The target is a TonB-dependent receptor from Bacteroidota, possibly just one domain of it, and the binder is a 67-residue miniprotein.

Target: MTYVNSFYDADRFVSDVNIKGNRTPYAPEWFINSSLKVEGNSGFGAKLTANYVGDQFGDELNTVEASLDGTTGLLPSYFLLDAVVSYQIAKWNSAVNLSVKNLTDERYISTRRPQGIRVGLPRFITAGFEINF

Starting design: QKILRIYFDYYKENYEGQETPFIRLKIEFEGKGKKYTFEAESIDGDEEYQEIFKKFLKLILKIIRKL

In silico complex, binder last:
Amino acid sequence: MTYVNSFYDADRFVSDVNIKGNRTPYAPEWFINSSLKVEGNSGFGAKLTANYVGDQFGDELNTVEASLDGTTGLLPSYFLLDAVVSYQIAKWNSAVNLSVKNLTDERYISTRRPQGIRVGLPRFITAGFEINF
Amino acid sequence: QKILRIYFDYYKENYEGQETPFIRLKIEFEGKGKKYTFEAESIDGDEEYQEIFKKFLKLILKIIRKL
């Protein structure tokens, strides 16, 4: 868990507006990254990871309403869950894994730079197998 | 020492209001001082799944034969 209070603490003018007290762009106050991992003696493993990113502003004026071109406006907070399960097959000197990122298929804005809204990656499924012999 | 790795990725991407599936298959083999990599990506769905699967099987069989 990380708290960041990043803002303009002195007089500064942008487009004839004093932005003192505004938050710096792309600086969410809250970042939460947490994980829970379970491992068994049989070679089983599972991990759940949670990421929270708080609201962000896309400009120094702290504009809330999205512009027509999407380059300014609020970037709403989002919450992401990732899950991984794995199994080590000792007999075969091999391992399998299955991973799902963005398990809930959260829809979010990743950035508004440089030319407008870019969405975050959707639910992403990965499977893997490795054998050593 | 020989290592075989197989990766399979799947996601759907929203593209101008339409969801498009993406599939990626990757095979890595390392052994006898050599490294082989095969990578294939499919866009737009089901018929390319079959081609990816066929290529995957052929490559696996080639690797097994060299063992």

Every structure and every effect on binding described here is computed, and none comes from a laboratory measurement.

The binder lays its first strand antiparallel to the target strand that runs from F124 to F133. Binder residues K2, L4, I6, F8 and Y10 form backbone hydrogen bonds with target F133, I131, F129, A127 and I125, respectively. Between these rungs, binder I3 rests against target E130 and N132, R5 forms a salt bridge with E130, D9 hydrogen-bonds to T126, and both D9 and Y11 lie against F124. From the second strand, binder E19 pairs with R107 in a target loop.

All mutations are in the binder. Each variant is built on the current lead, initially the starting design, and compared with it.

With R5K+Y10E, predicted binding gets worse. The variant has no reliable placement, so only the old contacts can guide us. Lysine keeps the charge of R5 but offers target E130 fewer hydrogen-bonding options, while glutamate puts a charge where a ring lay against target I125. Either could be responsible.

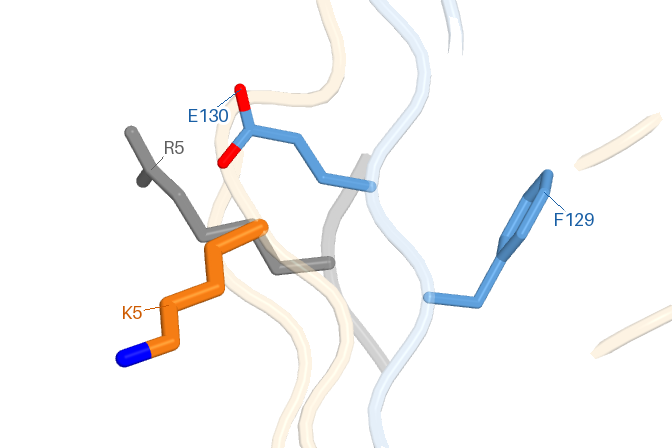
R5K near target F129 and E130, overlaid on the earlier pose, with the old side chain gray, the new one orange and target residues blue. Each close-up shows one of several predicted models, with close polar atoms joined by dashes; the text goes by what most predictions agree on, which may be fewer bonds.

The binder bearing K12R is predicted to engage the target more tightly, and becomes the current lead. Position 12, on the first strand, only grazes target P122 and R123 with either side chain. Arginine is longer and spreads its charge more widely, but the contacts show no clear reason for the gain.

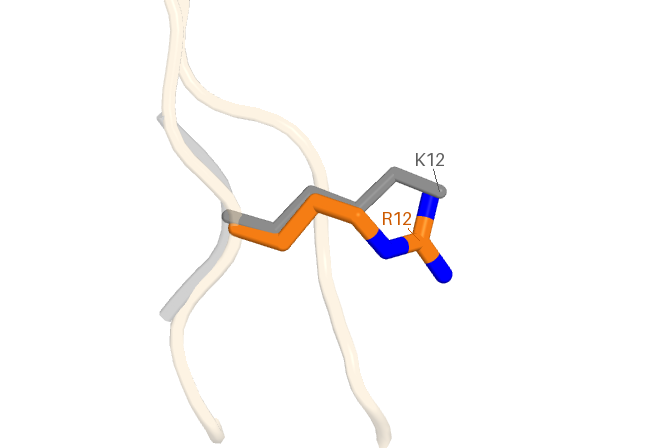
K12R, with no target residue close enough to draw.

For I6M+Y10V, the computed verdict is strongly detrimental. Both positions hydrogen-bonded to the target through the backbone, and the variant cannot be placed with confidence. Methionine lacks the branching near the backbone that suits isoleucine to a strand, and valine has less surface than tyrosine to offer target I125. The two effects cannot be separated.

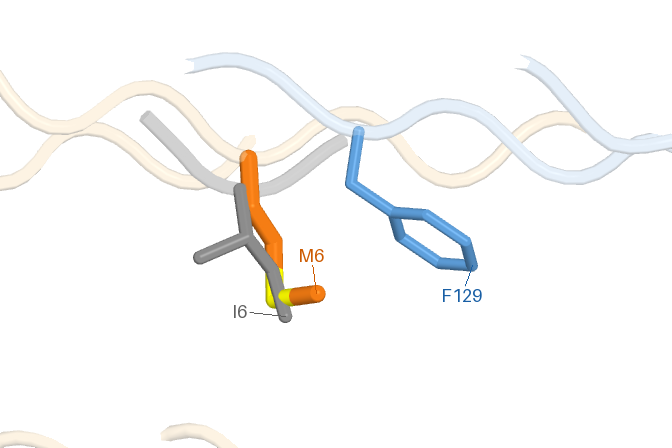
I6M beside target F129.

The modelled interaction between the target and the E28I variant is essentially unaffected. Neither side chain at this second-strand position keeps a steady target contact. Binder Y7 gains a contact with target G128, with no evident benefit, and the mutation is not retained.

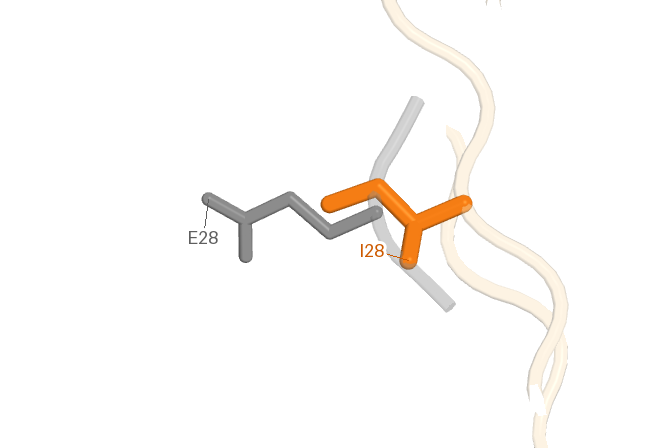
E28I, with no target residue within drawing range.

When it comes to Q1S, predicted binding gets much worse. The glutamine at the start of the first strand only brushed target F133, yet with serine the binder has no dependable position. So faint a contact does not explain so large a loss.

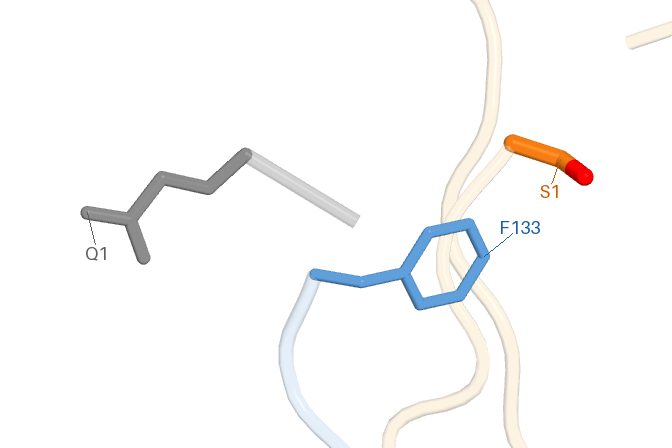
Q1S near target F133, overlaid on the earlier pose.

The binder bearing R5Y+R12M is expected to engage the target far less tightly than the current lead, and its placement becomes uncertain. Tyrosine cannot make the salt bridge to target E130, and methionine removes the arginine that helped near target P122 and R123. Losing either positive charge could contribute.

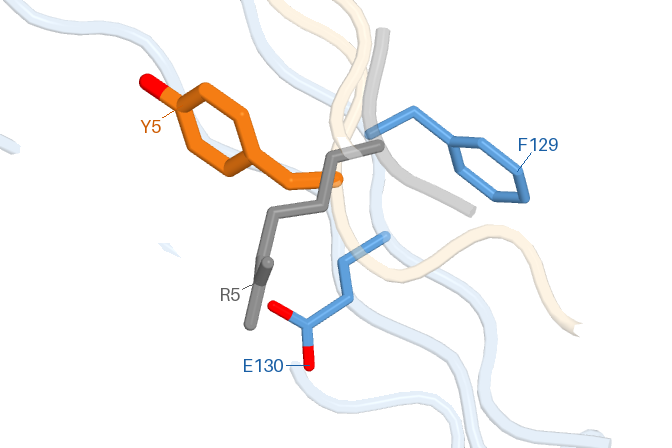
R5Y near target F129 and E130, overlaid on the earlier pose.

The predicted verdict on Q1V+I6V is strongly detrimental, with no trustworthy arrangement of the two chains. Valine suits strands and is only one carbon shorter than the isoleucine paired with target F129. But the glutamine near target F133 is also gone, and since replacing it alone was costly, we cannot assign this loss to position 6.

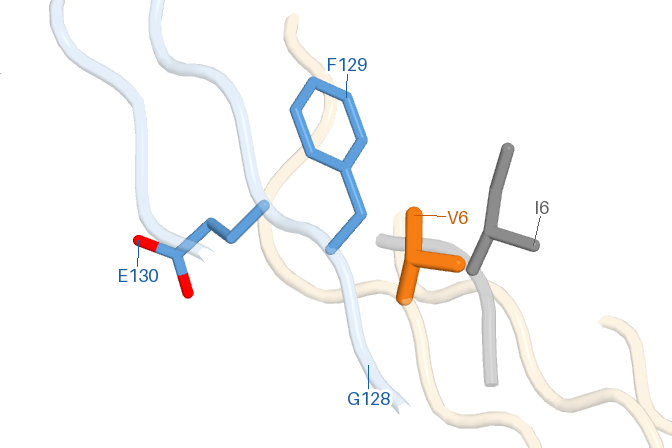
I6V near target G128, F129 and E130, overlaid on the earlier pose.

The computed interaction between the target and the K2A+Y11F variant benefits, and both mutations are carried forward. A2 keeps the backbone bond and the packing with target F133, so neither requires a long, charged side chain. F11 stays against target F124 but drops the tyrosine's contact with P122, and binder F29 loses touch with target F133. Shedding polar groups beside two aromatic rings may help, though neither mutation is isolated.

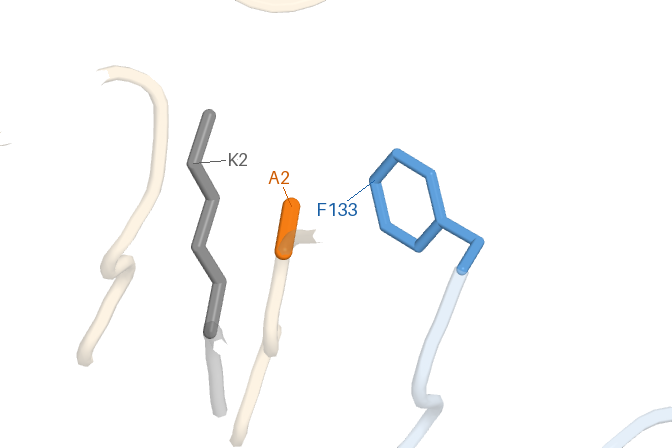
K2A beside target F133.

With Y10F+K26R, predicted binding gets better, and this variant takes over as the current lead. F10 preserves the backbone bond and side-chain contact with target I125, a nonpolar partner that has no use for a hydroxyl. On the second strand, R26 just reaches target T126, where lysine made no steady contact, and binder Y7 now lies against T126 too. The credit belongs to the pair.

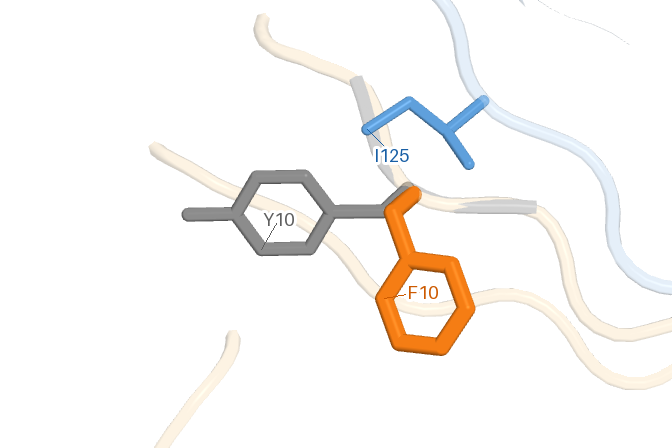
Y10F beside target I125.

The binder bearing Y49A is predicted to engage the target about as tightly as the current lead. This helix position has no lasting target contact before or after, which probably explains why a whole ring can go unnoticed. The lead keeps its tyrosine.

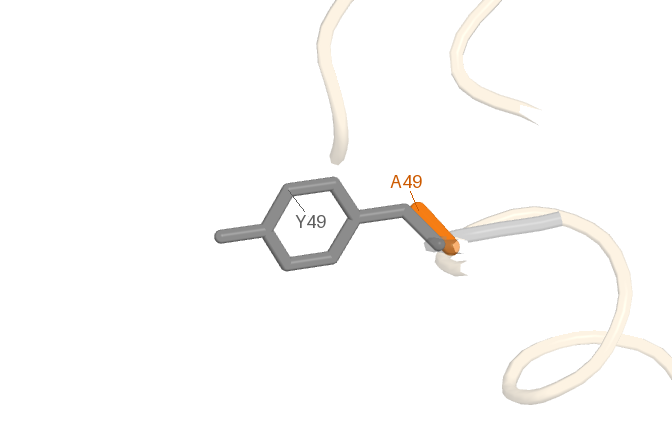
Y49A, with no target residue near enough to show.

For I64L, the computed verdict is inconsequential. The isoleucine, late in the helix, lightly touches target F133, whereas leucine holds no steady contact. Moving the branch point at the interface's edge does little on its own, and the mutation is set aside.

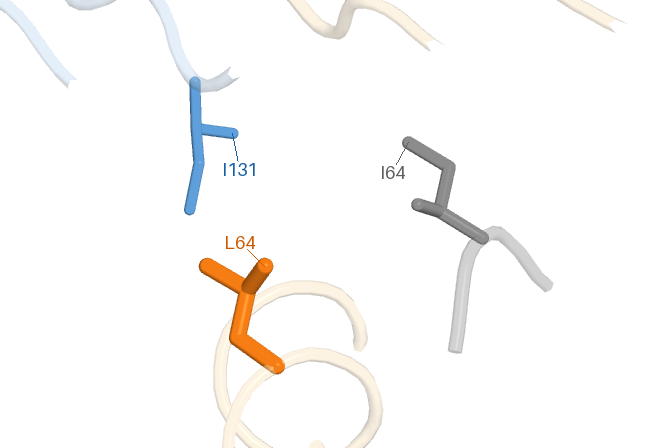
I64L near target I131, with the old binder overlaid on the new pose.

The modelled interaction between the target and the R5K+I6E variant suffers greatly, and no well-defined complex emerges. Lysine again replaces the arginine paired with target E130. Glutamate at position 6 brings a charge opposite the hydrophobic target F129 and is a poorer strand former than isoleucine. Both are plausible costs.

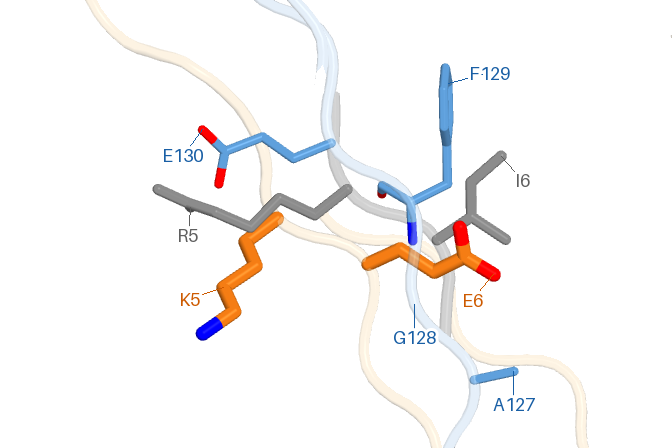
I6E and R5K near target A127, G128, F129 and E130, overlaid on the earlier pose.

When it comes to I6H+D9Y, predicted binding gets far worse, leaving the binder's position unresolved. Histidine puts a polar ring opposite target F129. Tyrosine replaces a small aspartate that hydrogen-bonded to target T126 and fitted against F124, so it may both break that bond and crowd the site.

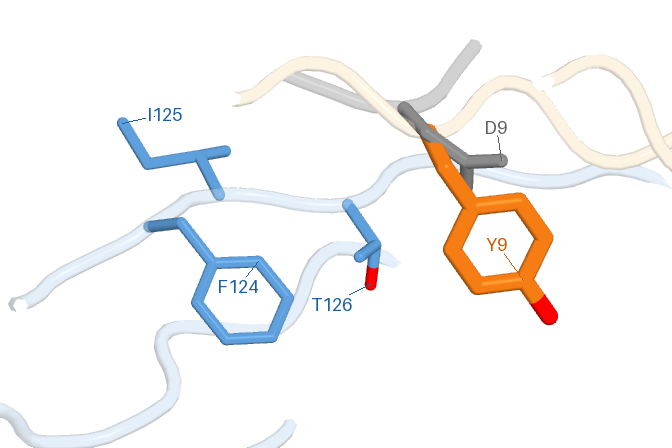
D9Y beside target F124, I125 and T126.

The binder bearing I27A+I64L is expected to engage the target more tightly, and becomes the current lead. Position 27, on the second strand, has no steady target contact with either residue. Yet binder L64 and L67 now both settle against target F133, while L4 loses its packing with target I131. Because I64L alone made little difference on the same lead, the gain points to I27A or to the combination. Perhaps the smaller side chain lets the helix shift toward F133.

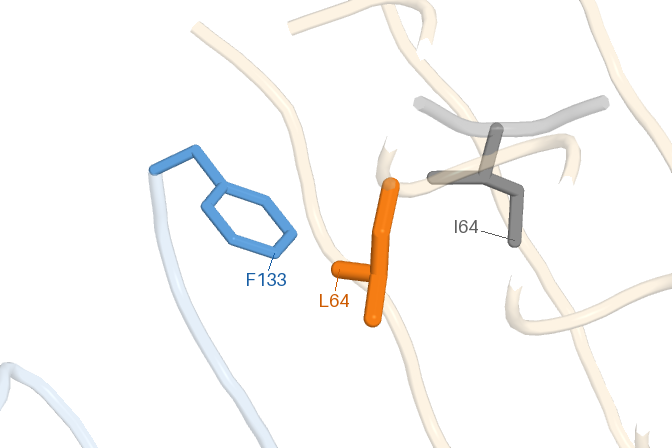
I64L beside target F133, with the old binder overlaid on the new pose.

The predicted verdict on L4I+F8V is detrimental. The backbone bonds to target I131 and A127 survive, and I4 even gains a contact with target F133. However, V8 no longer reaches target F129 as the phenylalanine did. That lost ring contact is a likely cause, although L4I may share the blame.

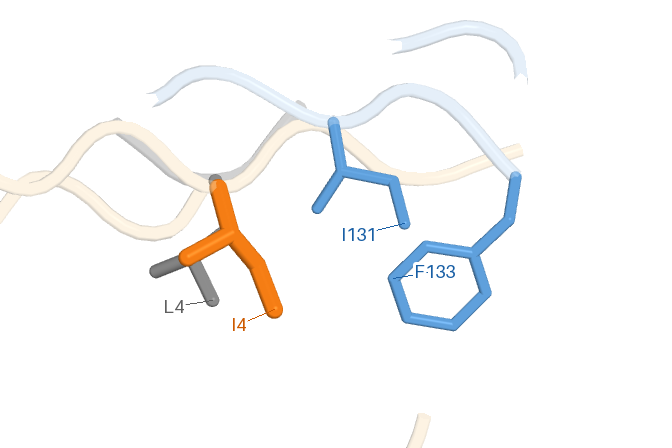
L4I beside target I131 and F133.

The computed interaction between the target and the E19P+L67Q variant is largely unaffected, and the lead stands. Proline gives up the salt bridge with target R107, while the terminal Q67 still rests on target F133. Binder F29 regains contact with F133, and binder R12 is no longer close to the like charges of target R107 and R123. Gains and losses may cancel, or the bridge may simply matter little.

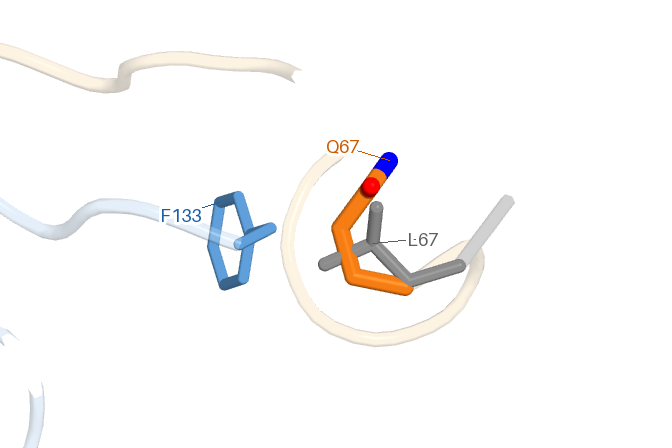
L67Q beside target F133.

With R26E, predicted binding gets much worse. The light contact with target T126 disappears, and binder F29 comes against target F133. These small changes hardly account for the loss. Since lysine served here earlier without a steady contact, the charge reversal is the likelier cause, perhaps through repulsion from nearby acidic residues.

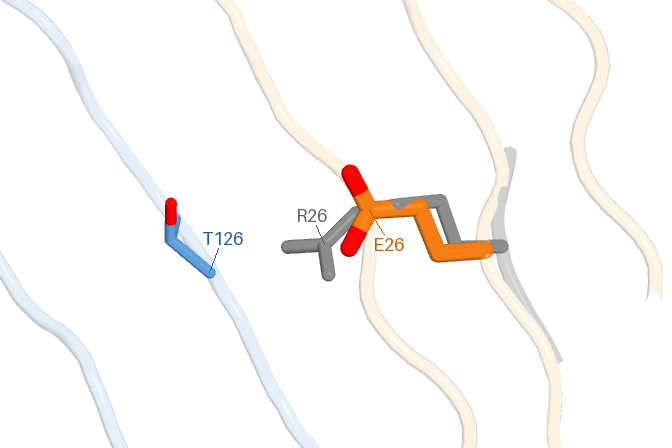
R26E near target T126.

The best design overall carries K2A+Y10F+Y11F+K12R+K26R+I27A+I64L. It is predicted to bind far better than the starting design, with a confidently modelled interface.

Final design: QAILRIYFDFFRENYEGQETPFIRLRAEFEGKGKKYTFEAESIDGDEEYQEIFKKFLKLILKILRKL

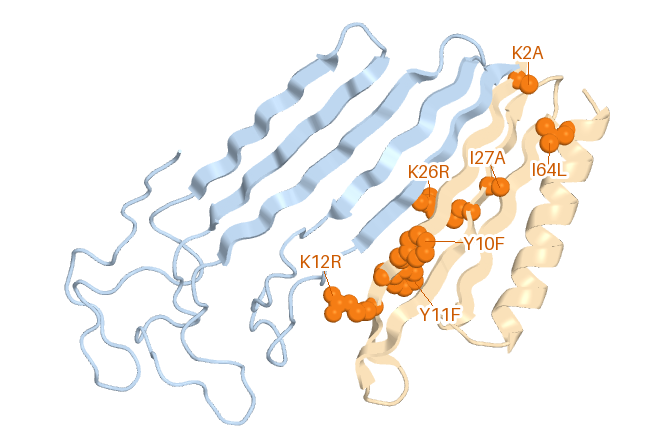
The whole final complex, with the target pale blue, the binder pale orange and the side chains that differ from the start as orange spheres.

For this target, the predictions favor a strand whose positions 2, 4, 6, 8 and 10 pair with the backbone from F133 to I125. Its side chains should match the nonpolar surface there: alanine suffices at 2 against target F133, I6 and F8 cover F129, F10 meets I125 and F11 meets F124. Binder Y7 lies over target T126 and G128, and leucines at 64 and 67, accompanied by a small residue at 27, close around F133.

The favored polar residues are R5 for target E130, D9 for T126, a positive side chain at 26, and R12, which in the final model forms a salt bridge with target D105 despite lying near R107 and R123. Positions 19, 28, 49 and 67 appear more forgiving.

The clearest changes to avoid are serine in place of Q1 and glutamate at 26. The predictions also discourage replacing R5, I6 or D9 and giving up the rings at 8 and 10, though that evidence comes entirely from paired mutations.